An aspartate on a helix of Wag31, a cell wall synthesis protein from Arthrobacter, lay at the heart of the site, where the starting nanobody met it with a salt bridge and with leucine packing. All structures here were generated by a model, and all effects on binding were predicted from them, not measured.

Target sequence: MRSSDISEVKFQPTRFREGYNVLEVDAFLDVAENALREWEAGRAGQLLSDDVIKQSFSATRFRDGYDQDQVDDFLNKVMFALRGYEKNTTKY

Starting nanobody: QVQLVESGGGLVQAEGSLRLSCLVSGDVSDVLAMGWYRQAPGKQREFVARILGSGSINYADSVRGRFTISKDNSKKTLYLQMGSLQPEDTAVYYCRLLAYGSYWGQGTQVTVSS

Co-folded model of the target and the binder:
């Protein structure tokens, strides 16, 4: 996956079930996109795969949120991409 | 080479309890999420509960307050404590690990009789 995949991703809104807070997910994806862009340019990004693992989002129920499975599945792809860069830049 | 093995399913009376276990074997790192899903006959697989790598826990509304998800890292085991079981909880329950890939167990049958 590339940084452009983050800017293009769309998640199903939740209506009458629990979802992830849209603002929190969008903010994290902006950070992830910037980090992938830095890695793609040959510079170390500020976000690591471990940071994706540690991220949590507030739940929403009576407002539009993002589908939790779709966000989790996408973040797994982000984690995989970050891990690939980290392995390629591991020193010694 | 990651494998998930569920156990603890079976037949139980309504209002009864069961505890499901999911043993994770193999070299597992970078776990984003672990969770339980279920599929009743003729229905699509649905989310039940998850634990994120952060430690945050989510439940489906249909099980909130009745089911408890937990894990024991030393035993590499994910649990689902199911209480106040009803016939509509009858399903095959699947363990899922979202890590450096998406892994599923074989499923364990839970049948709740009225």
């Amino acid at each position: 996956m590339r940084s452009s995949d983050i800017s293009e991703v769309k998640f199903q809104p939740t209506r009458f079930r629990e979802g992830y807070n849209v603002l929190e997910v969008d903010a994290f994806l902006d950070v992830a996109e910037n980090a992938l862009r830095e890695w793609e340019a040959g510079r170390a990004g500020q976000l690591l795969s471990d940071d994706v693992i540690k991220q949590s989002f507030s739940a929403t129920r009576f407002r539009d949120g993002y589908d939790q499975d779709q966000v989790d599945d996408f973040l797994n792809k982000v984690m995989f991409a970050l891990r690939g860069y980290e392995k390629n830049t591991t020193k010694y | 080479q990651v494998q998930l093995v569920e156990s603890g399913g079976g037949l139980v009376q309504a209002e009864g309890s069961l505890r499901l276990s999911c043993l994770v074997s193999g070299d597992v790192s970078d776990v984003l999420a672990m969770g339980w899903y279920r599929q009743a006959p003729g229905k699509q697989r649905e989310f039940v509960a998850r634990i994120l790598g952060s430690g945050s826990i989510n439940y489906a509304d249909s099980v909130r307050g009745r089911f408890t998800i937990s894990k024991d890292n030393s035993k590499k085991t994910l649990y689902l404590q199911m209480g106040s079981l009803q016939p509509e909880d009858t399903a095959v329950y699947y363990c899922r690990l979202l890590a450096y890939g998406s892994y599923w167990g074989q499923g364990t049958q839970v049948t709740v009789s009225s």

Numbering is sequential along each chain and follows no antibody scheme. The aspartate, Asp72, formed an acidic patch on the target with Asp69 and Asp73, beside a largely hydrophobic surface that included Val52, Ile53, Leu75 and Met79.

Round 1 made the substitution L98F in CDR3, where the leucine rested against the target's Asp72 and Asn76. The variant ranked far worse than the start. It could not be placed reliably on the target, perhaps because the ring needed more room than the leucine.

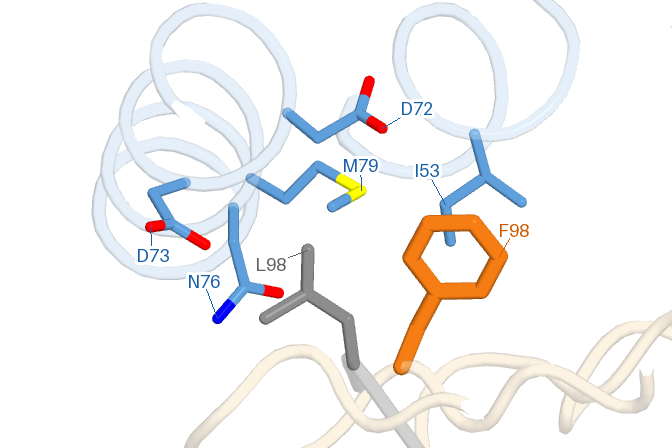
L98F is shown with the old side chain in gray, the new in orange, and target residues including Asp72 and Asn76 in blue. Only one of the repeated predictions is pictured each time, with dashes for its possible hydrogen bonds; a bond that most other predictions lack is treated as absent in the text.

Round 2 combined V31I and L32F in CDR1. Val31 only grazed the target's Ile53, while Leu32 lay against its Val52, Asp72, Leu75 and Asn76. The pair ranked better and became the running best. Ile31 stayed peripheral, but Phe32 kept the leucine's contacts and added Ile53. Fuller hydrophobic coverage may have helped, although neither substitution was tested alone.

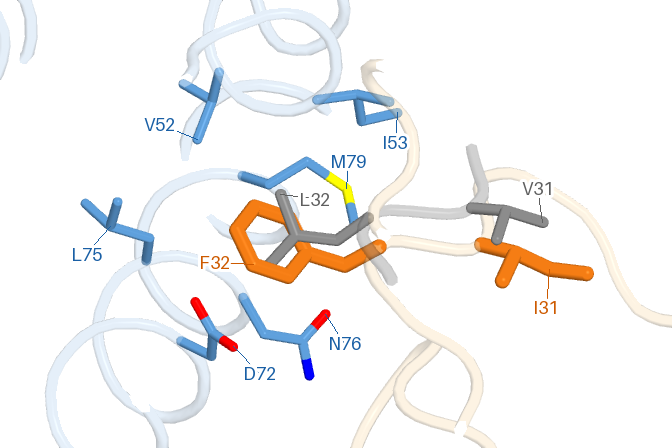
L32F and V31I are shown with target Val52, Ile53, Asp72, Leu75, Asn76 and Met79.

Round 3 introduced L52N and N58D in CDR2. Leu52 lightly touched the target's Tyr20 and Asp72, and Asn58 brushed its Glu18, Tyr20 and Gln68. This design ranked far worse and gave no dependable pose. Losing the leucine's bulk or placing a negative charge near Glu18 could have been responsible.

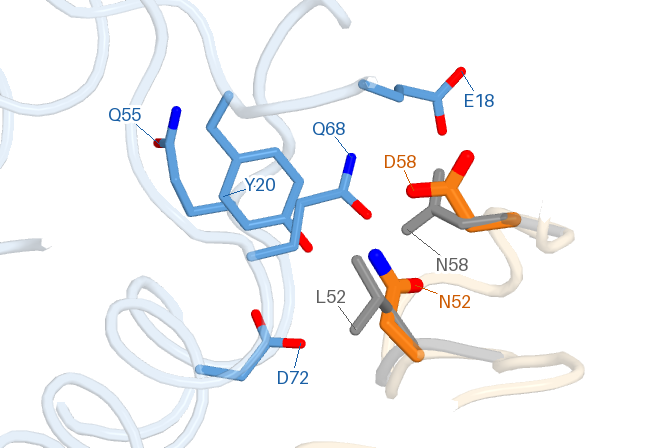
L52N and N58D are laid onto the earlier pose, near target Glu18, Tyr20, Gln68 and Asp72.

Round 4 paired R50L in CDR2 with Y100F in CDR3. Arg50 hydrogen-bonded to the target's Gln68 and formed salt bridges with Asp69 and Asp72, while Tyr100 leaned on its Phe80. The result ranked far worse, and its placement was uncertain. Removing a positive charge from the acidic patch was a plausible cause, though not an isolated one.

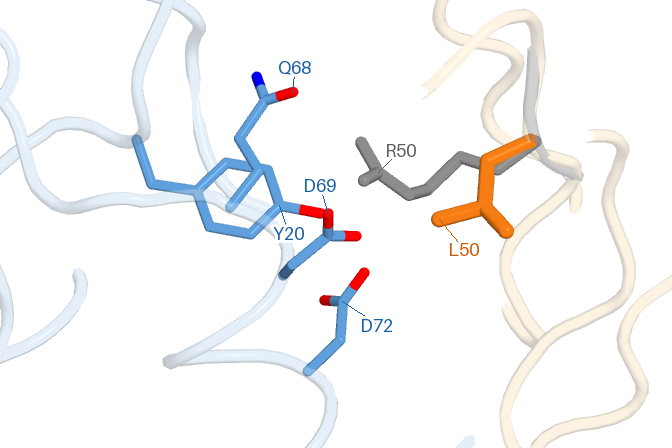
R50L is laid onto the earlier pose, beside target Gln68, Asp69 and Asp72.

Round 5 tried L52I, changing the leucine that skimmed the target's Tyr20 and Asp72. It ranked far worse, with no reliable pose. Such faint contacts did not explain the drop, but branching next to the backbone may have disturbed CDR2.

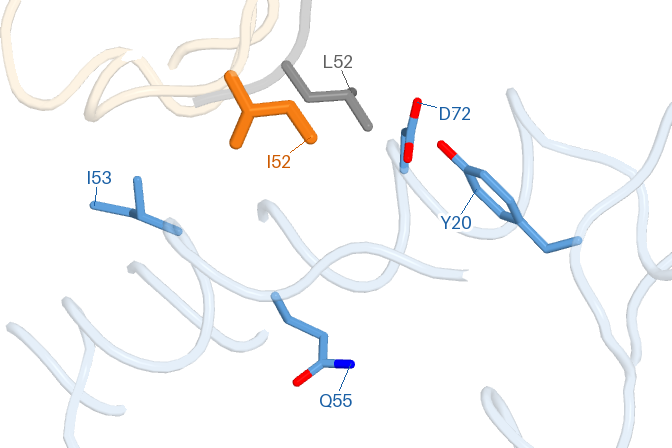
L52I is shown with target Tyr20, Ile53, Gln55 and Asp72.

Round 6 put a small polar residue at the same lightly engaged position, with L52T. This also ranked far worse and could not be positioned with confidence. Threonine branches where isoleucine does, so the two may have shared a problem of shape.

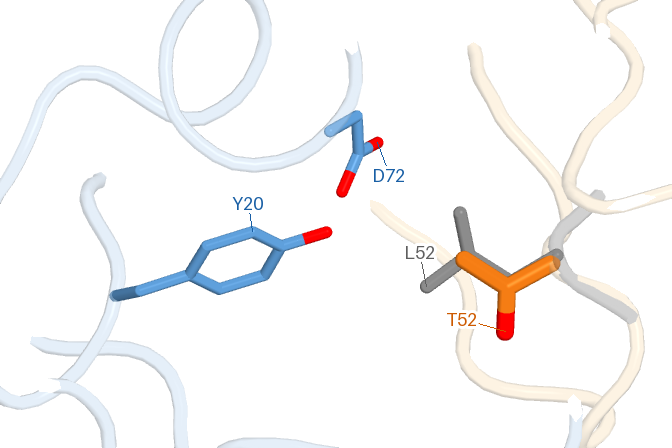
L52T is shown with target Tyr20 and Asp72.

In round 7, F32V removed the ring that covered the target's Val52, Ile53, Asp72, Leu75 and Asn76. The ranking was essentially unchanged, and Phe32 was retained. Valine settled against Asn76 and Met79 of the target, suggesting that a smaller hydrophobic group could find alternative packing.

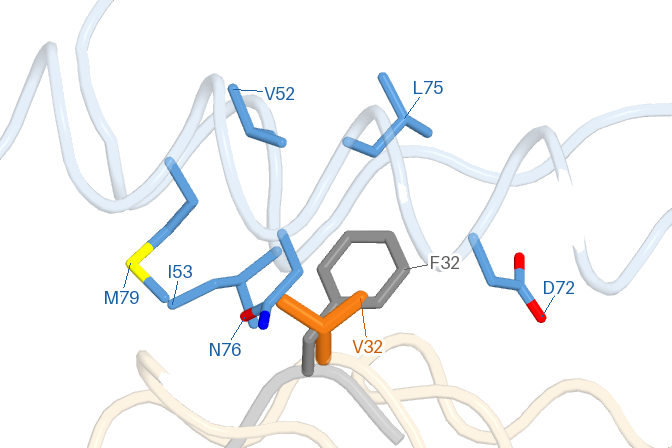
F32V is shown with target Val52, Ile53, Asp72, Leu75, Asn76 and Met79.

Round 8 made L52R, again replacing the leucine at the edge of the target's Tyr20 and Asp72. The variant ranked better and took over as the running best. Arg52 formed a salt bridge with Asp72 and a hydrogen bond to the backbone of target Gln55. The binder's Asn58 also gained a hydrogen bond to target Glu18 and packed against Gln68. A long cationic side chain apparently reached polar partners that leucine could not use.

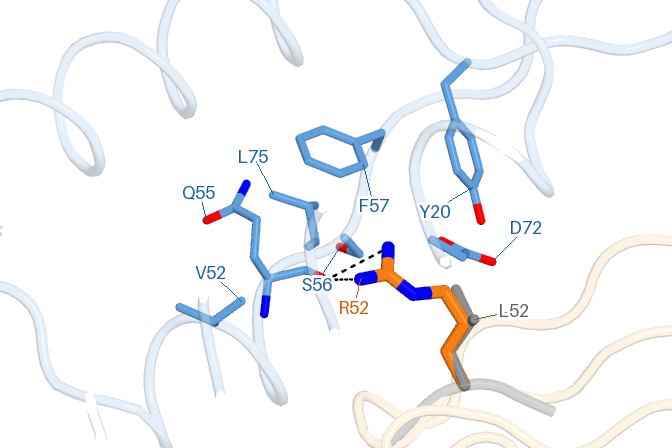
L52R is shown among target residues including Tyr20, Gln55 and Asp72.

Round 9 tested N58I, replacing the asparagine that now engaged the target's Glu18 and Gln68. It ranked worse. Isoleucine lay against target Tyr20 instead, and the binder's Arg50 lost its hydrogen bond to Gln68. These changes seemingly outweighed new contacts from binder Arg50 to target Asp72 and from binder Arg52 to Tyr20.

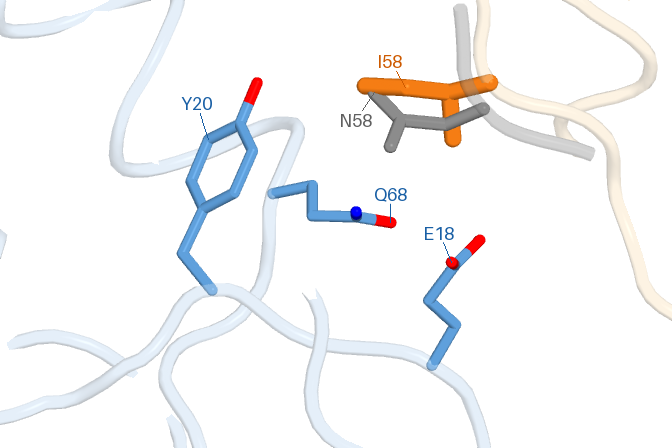
N58I is shown with target Glu18, Tyr20 and Gln68.

Round 10 removed a CDR3 side chain with Y100G. By then the tyrosine packed against the target's Met79, Phe80 and Arg83, hydrogen-bonded to Arg83, and bonded through its backbone to Asn76. The glycine design ranked far better and was carried forward. The backbone bond survived, the binder's Gly101 added its own to Asn76, and binder Asp30 no longer sat close to the like-charged target Asp50. Glycine probably let the loop fit the helix more closely.

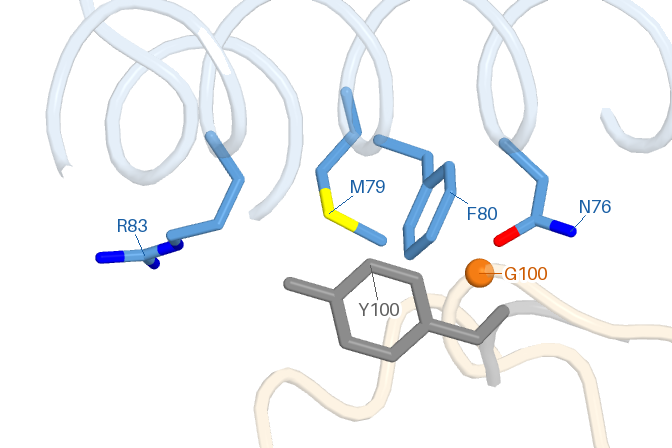
Y100G is shown with target Asn76, Met79, Phe80 and Arg83.

Round 11 combined F32L with R50K. Phe32 spanned the target's hydrophobic surface, now including Met79, and Arg50 engaged its Gln68, Asp69 and Asp72. Together they ranked worse. Lysine preserved the salt bridges but gave up Gln68, and leucine fell short of Met79. Either loss could have mattered.

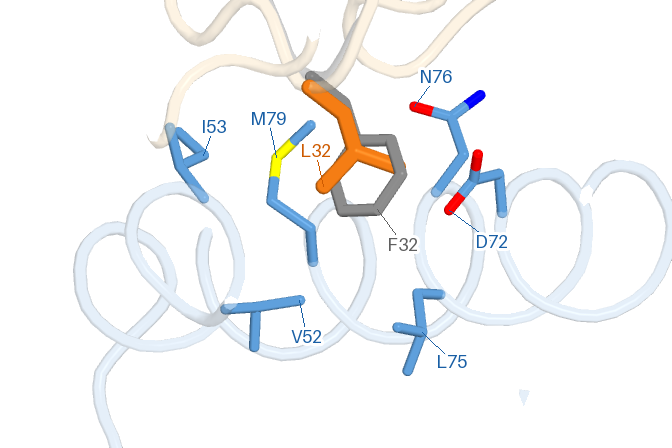
F32L is shown with target Val52, Ile53, Asp72, Leu75, Asn76 and Met79.

Round 12 made G100L at the glycine whose backbone bonded to the target's Asn76. Leucine ranked far worse. It reached target Phe80, but the bonds to Asn76 from binder positions 100 and 101 gave way to one from Ala99, and binder Asp30 stopped packing against target Arg83. The side chain appeared to shift the loop.

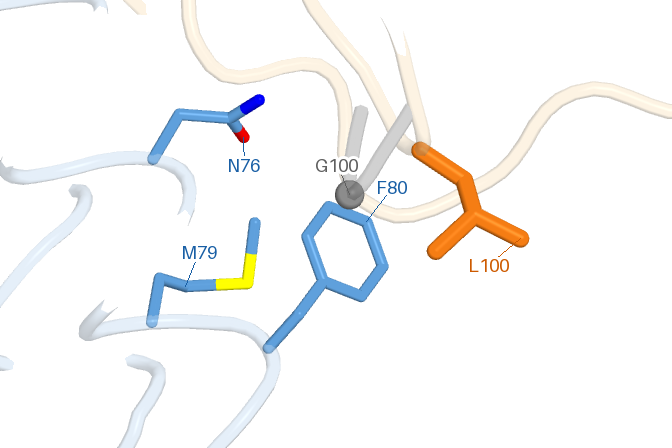
G100L is shown with target Asn76, Met79 and Phe80.

Round 13 introduced S54I in CDR2, where serine lay against the target's Lys54 and shared a backbone-to-backbone hydrogen bond with its Ile53. The design ranked worse. Isoleucine still touched Lys54, but the backbone pairing was lost, possibly because of the added bulk. A new bond from binder Arg52 to the Ile53 backbone apparently did not compensate.

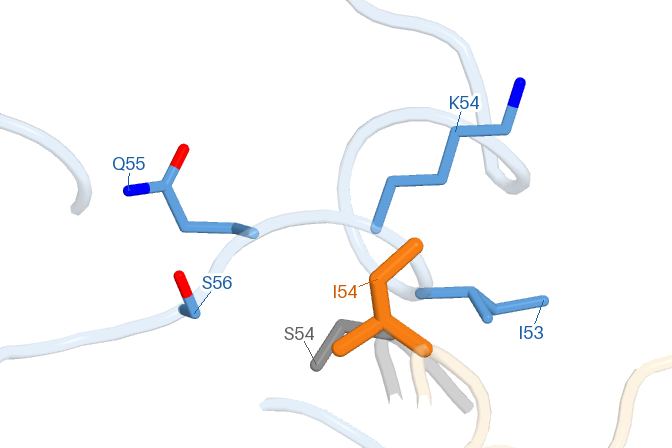
S54I is shown with target Ile53, Lys54, Gln55 and Ser56.

In round 14, N58S shortened the side chain that bonded to the target's Glu18 and rested on its Gln68. The variant ranked about level with the running best and was not adopted. Serine scarcely reached either partner, which suggested that those contacts were dispensable.

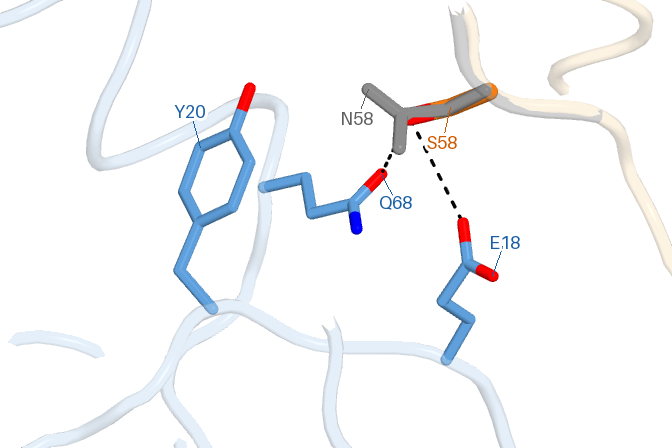
N58S is shown with target Glu18, Tyr20 and Gln68.

Round 15 joined I31P to R50G. Ile31 only brushed the target's Ile53, whereas Arg50 held its Gln68, Asp69 and Asp72. The combination ranked far worse. Proline remained marginal, glycine made no consistent contact, and binder Asp30 lost its hold on target Met79 and Arg83. Both an abandoned acidic patch and a distorted CDR1 were possible causes.

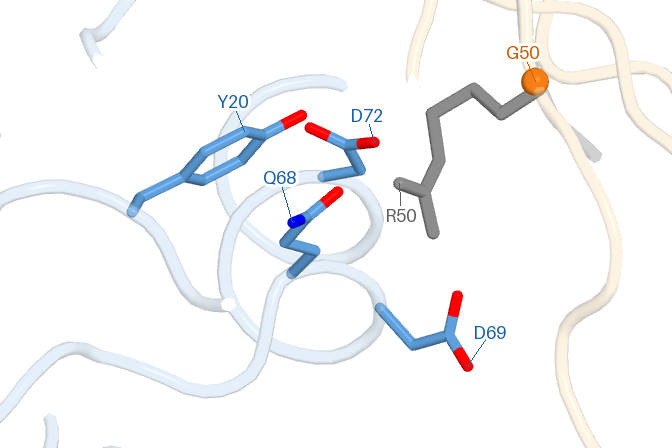
R50G is shown with target Tyr20, Gln68, Asp69 and Asp72.

Round 16 tried G100H at the glycine bonded to the target's Asn76, and it ranked far worse. Like leucine, histidine met target Phe80, while binder Ala99 replaced positions 100 and 101 as the partner of Asn76. This again pointed to a displaced backbone.

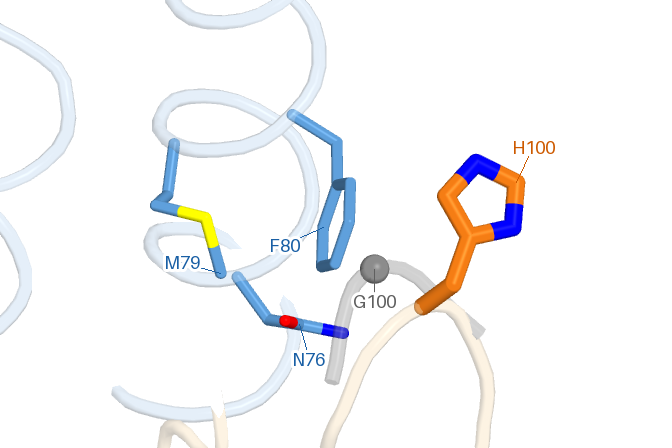
G100H is shown with target Asn76, Met79 and Phe80.

With F32N, round 17 exchanged the ring on the target's hydrophobic surface for a small amide. Asparagine ranked worse. It made only glancing contact with target Val52, Ile53, Leu75, Asn76 and Met79. Since valine had been tolerated, polarity was a likelier cause than size.

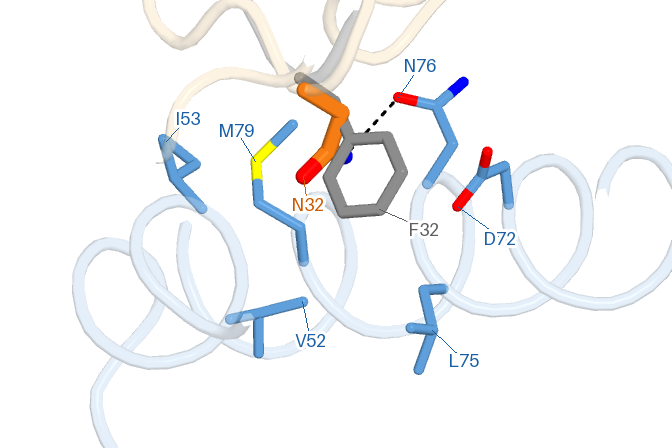
F32N is shown with target Val52, Ile53, Asp72, Leu75, Asn76 and Met79.

Round 18 made R96K in CDR3, where arginine formed a salt bridge with the target's Asp73. The ranking hardly moved, and Arg96 stayed. Lysine kept the bridge, so positive charge seemed to be the main requirement.

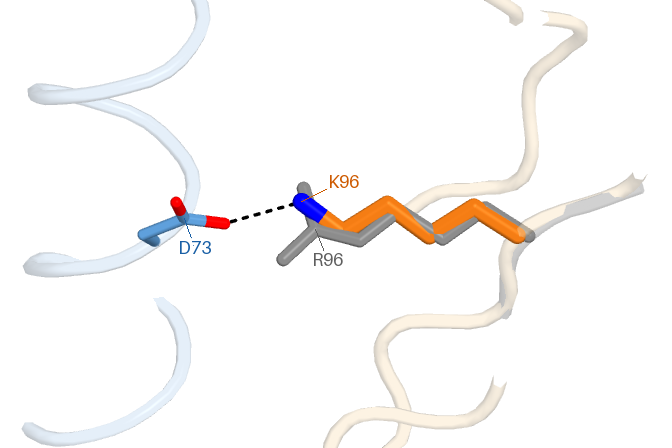
R96K is shown with target Asp73.

Round 19 combined S54L and G100D, at residues whose backbones bonded to the target's Ile53 and Asn76, respectively. This variant ranked far worse. Leu54 lay against target Ile53 and Lys54, and Asp100 against Phe80, but both backbone bonds disappeared, and binder Ala99 took over from Gly101 at Asn76. Target Glu18 also lost its bond to binder Asn58 and lay near the like-charged binder Asp61. Either substitution could have contributed, since each echoed an earlier loss of backbone pairing.

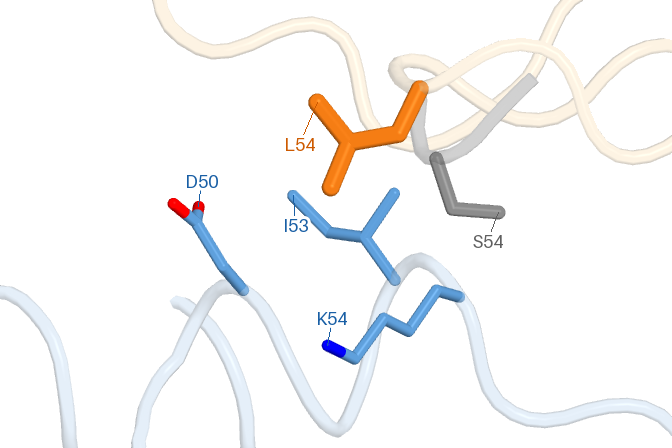
S54L is shown with the old binder laid onto the new pose, near target Asp50, Ile53 and Lys54.

The best design overall came from round 10 and carried V31I, L32F, L52R and Y100G. It ranked far better than the start, and its interface was predicted with confidence.

Final nanobody: QVQLVESGGGLVQAEGSLRLSCLVSGDVSDIFAMGWYRQAPGKQREFVARIRGSGSINYADSVRGRFTISKDNSKKTLYLQMGSLQPEDTAVYYCRLLAGGSYWGQGTQVTVSS

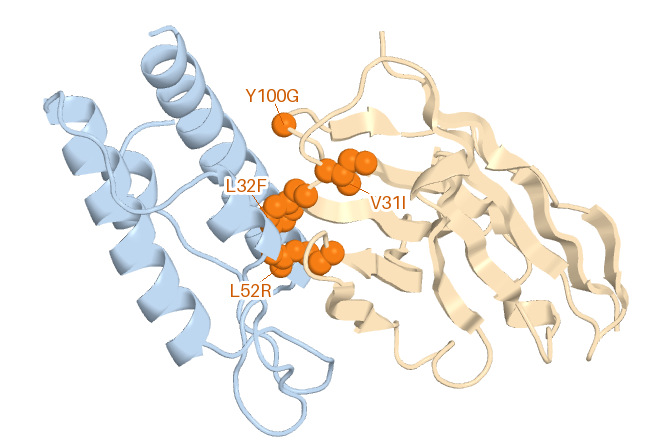
The final complex is shown with the target in pale blue, the binder in pale orange, and side chains that differ from the start as orange spheres.

The predictions favored a binder that met the target's Asp69, Asp72 and Asp73 with positive charge: arginine at binder positions 50 and 52, and arginine or lysine at 96. They also favored a hydrophobic residue at 32, with phenylalanine and valine comparable, leucine over phenylalanine at 98, and a small neutral polar residue at 58. Ser54 and Gly100 were preferred in the binder, probably because they let its backbone bond to the target's Ile53 and Asn76. The binder's Asp30, Tyr37, Asp61 and Arg64 supplied further polar contacts but were never varied.

The changes to avoid, according to the predictions, were isoleucine or threonine at binder position 52, asparagine at 32, isoleucine at 58, and added bulk at 54 or 100. Every design lacking Arg50 also ranked worse, though each carried a second substitution. In CDR3, backbone hydrogen bonding to the target's Asn76 appeared to be worth more than side-chain packing against its Phe80.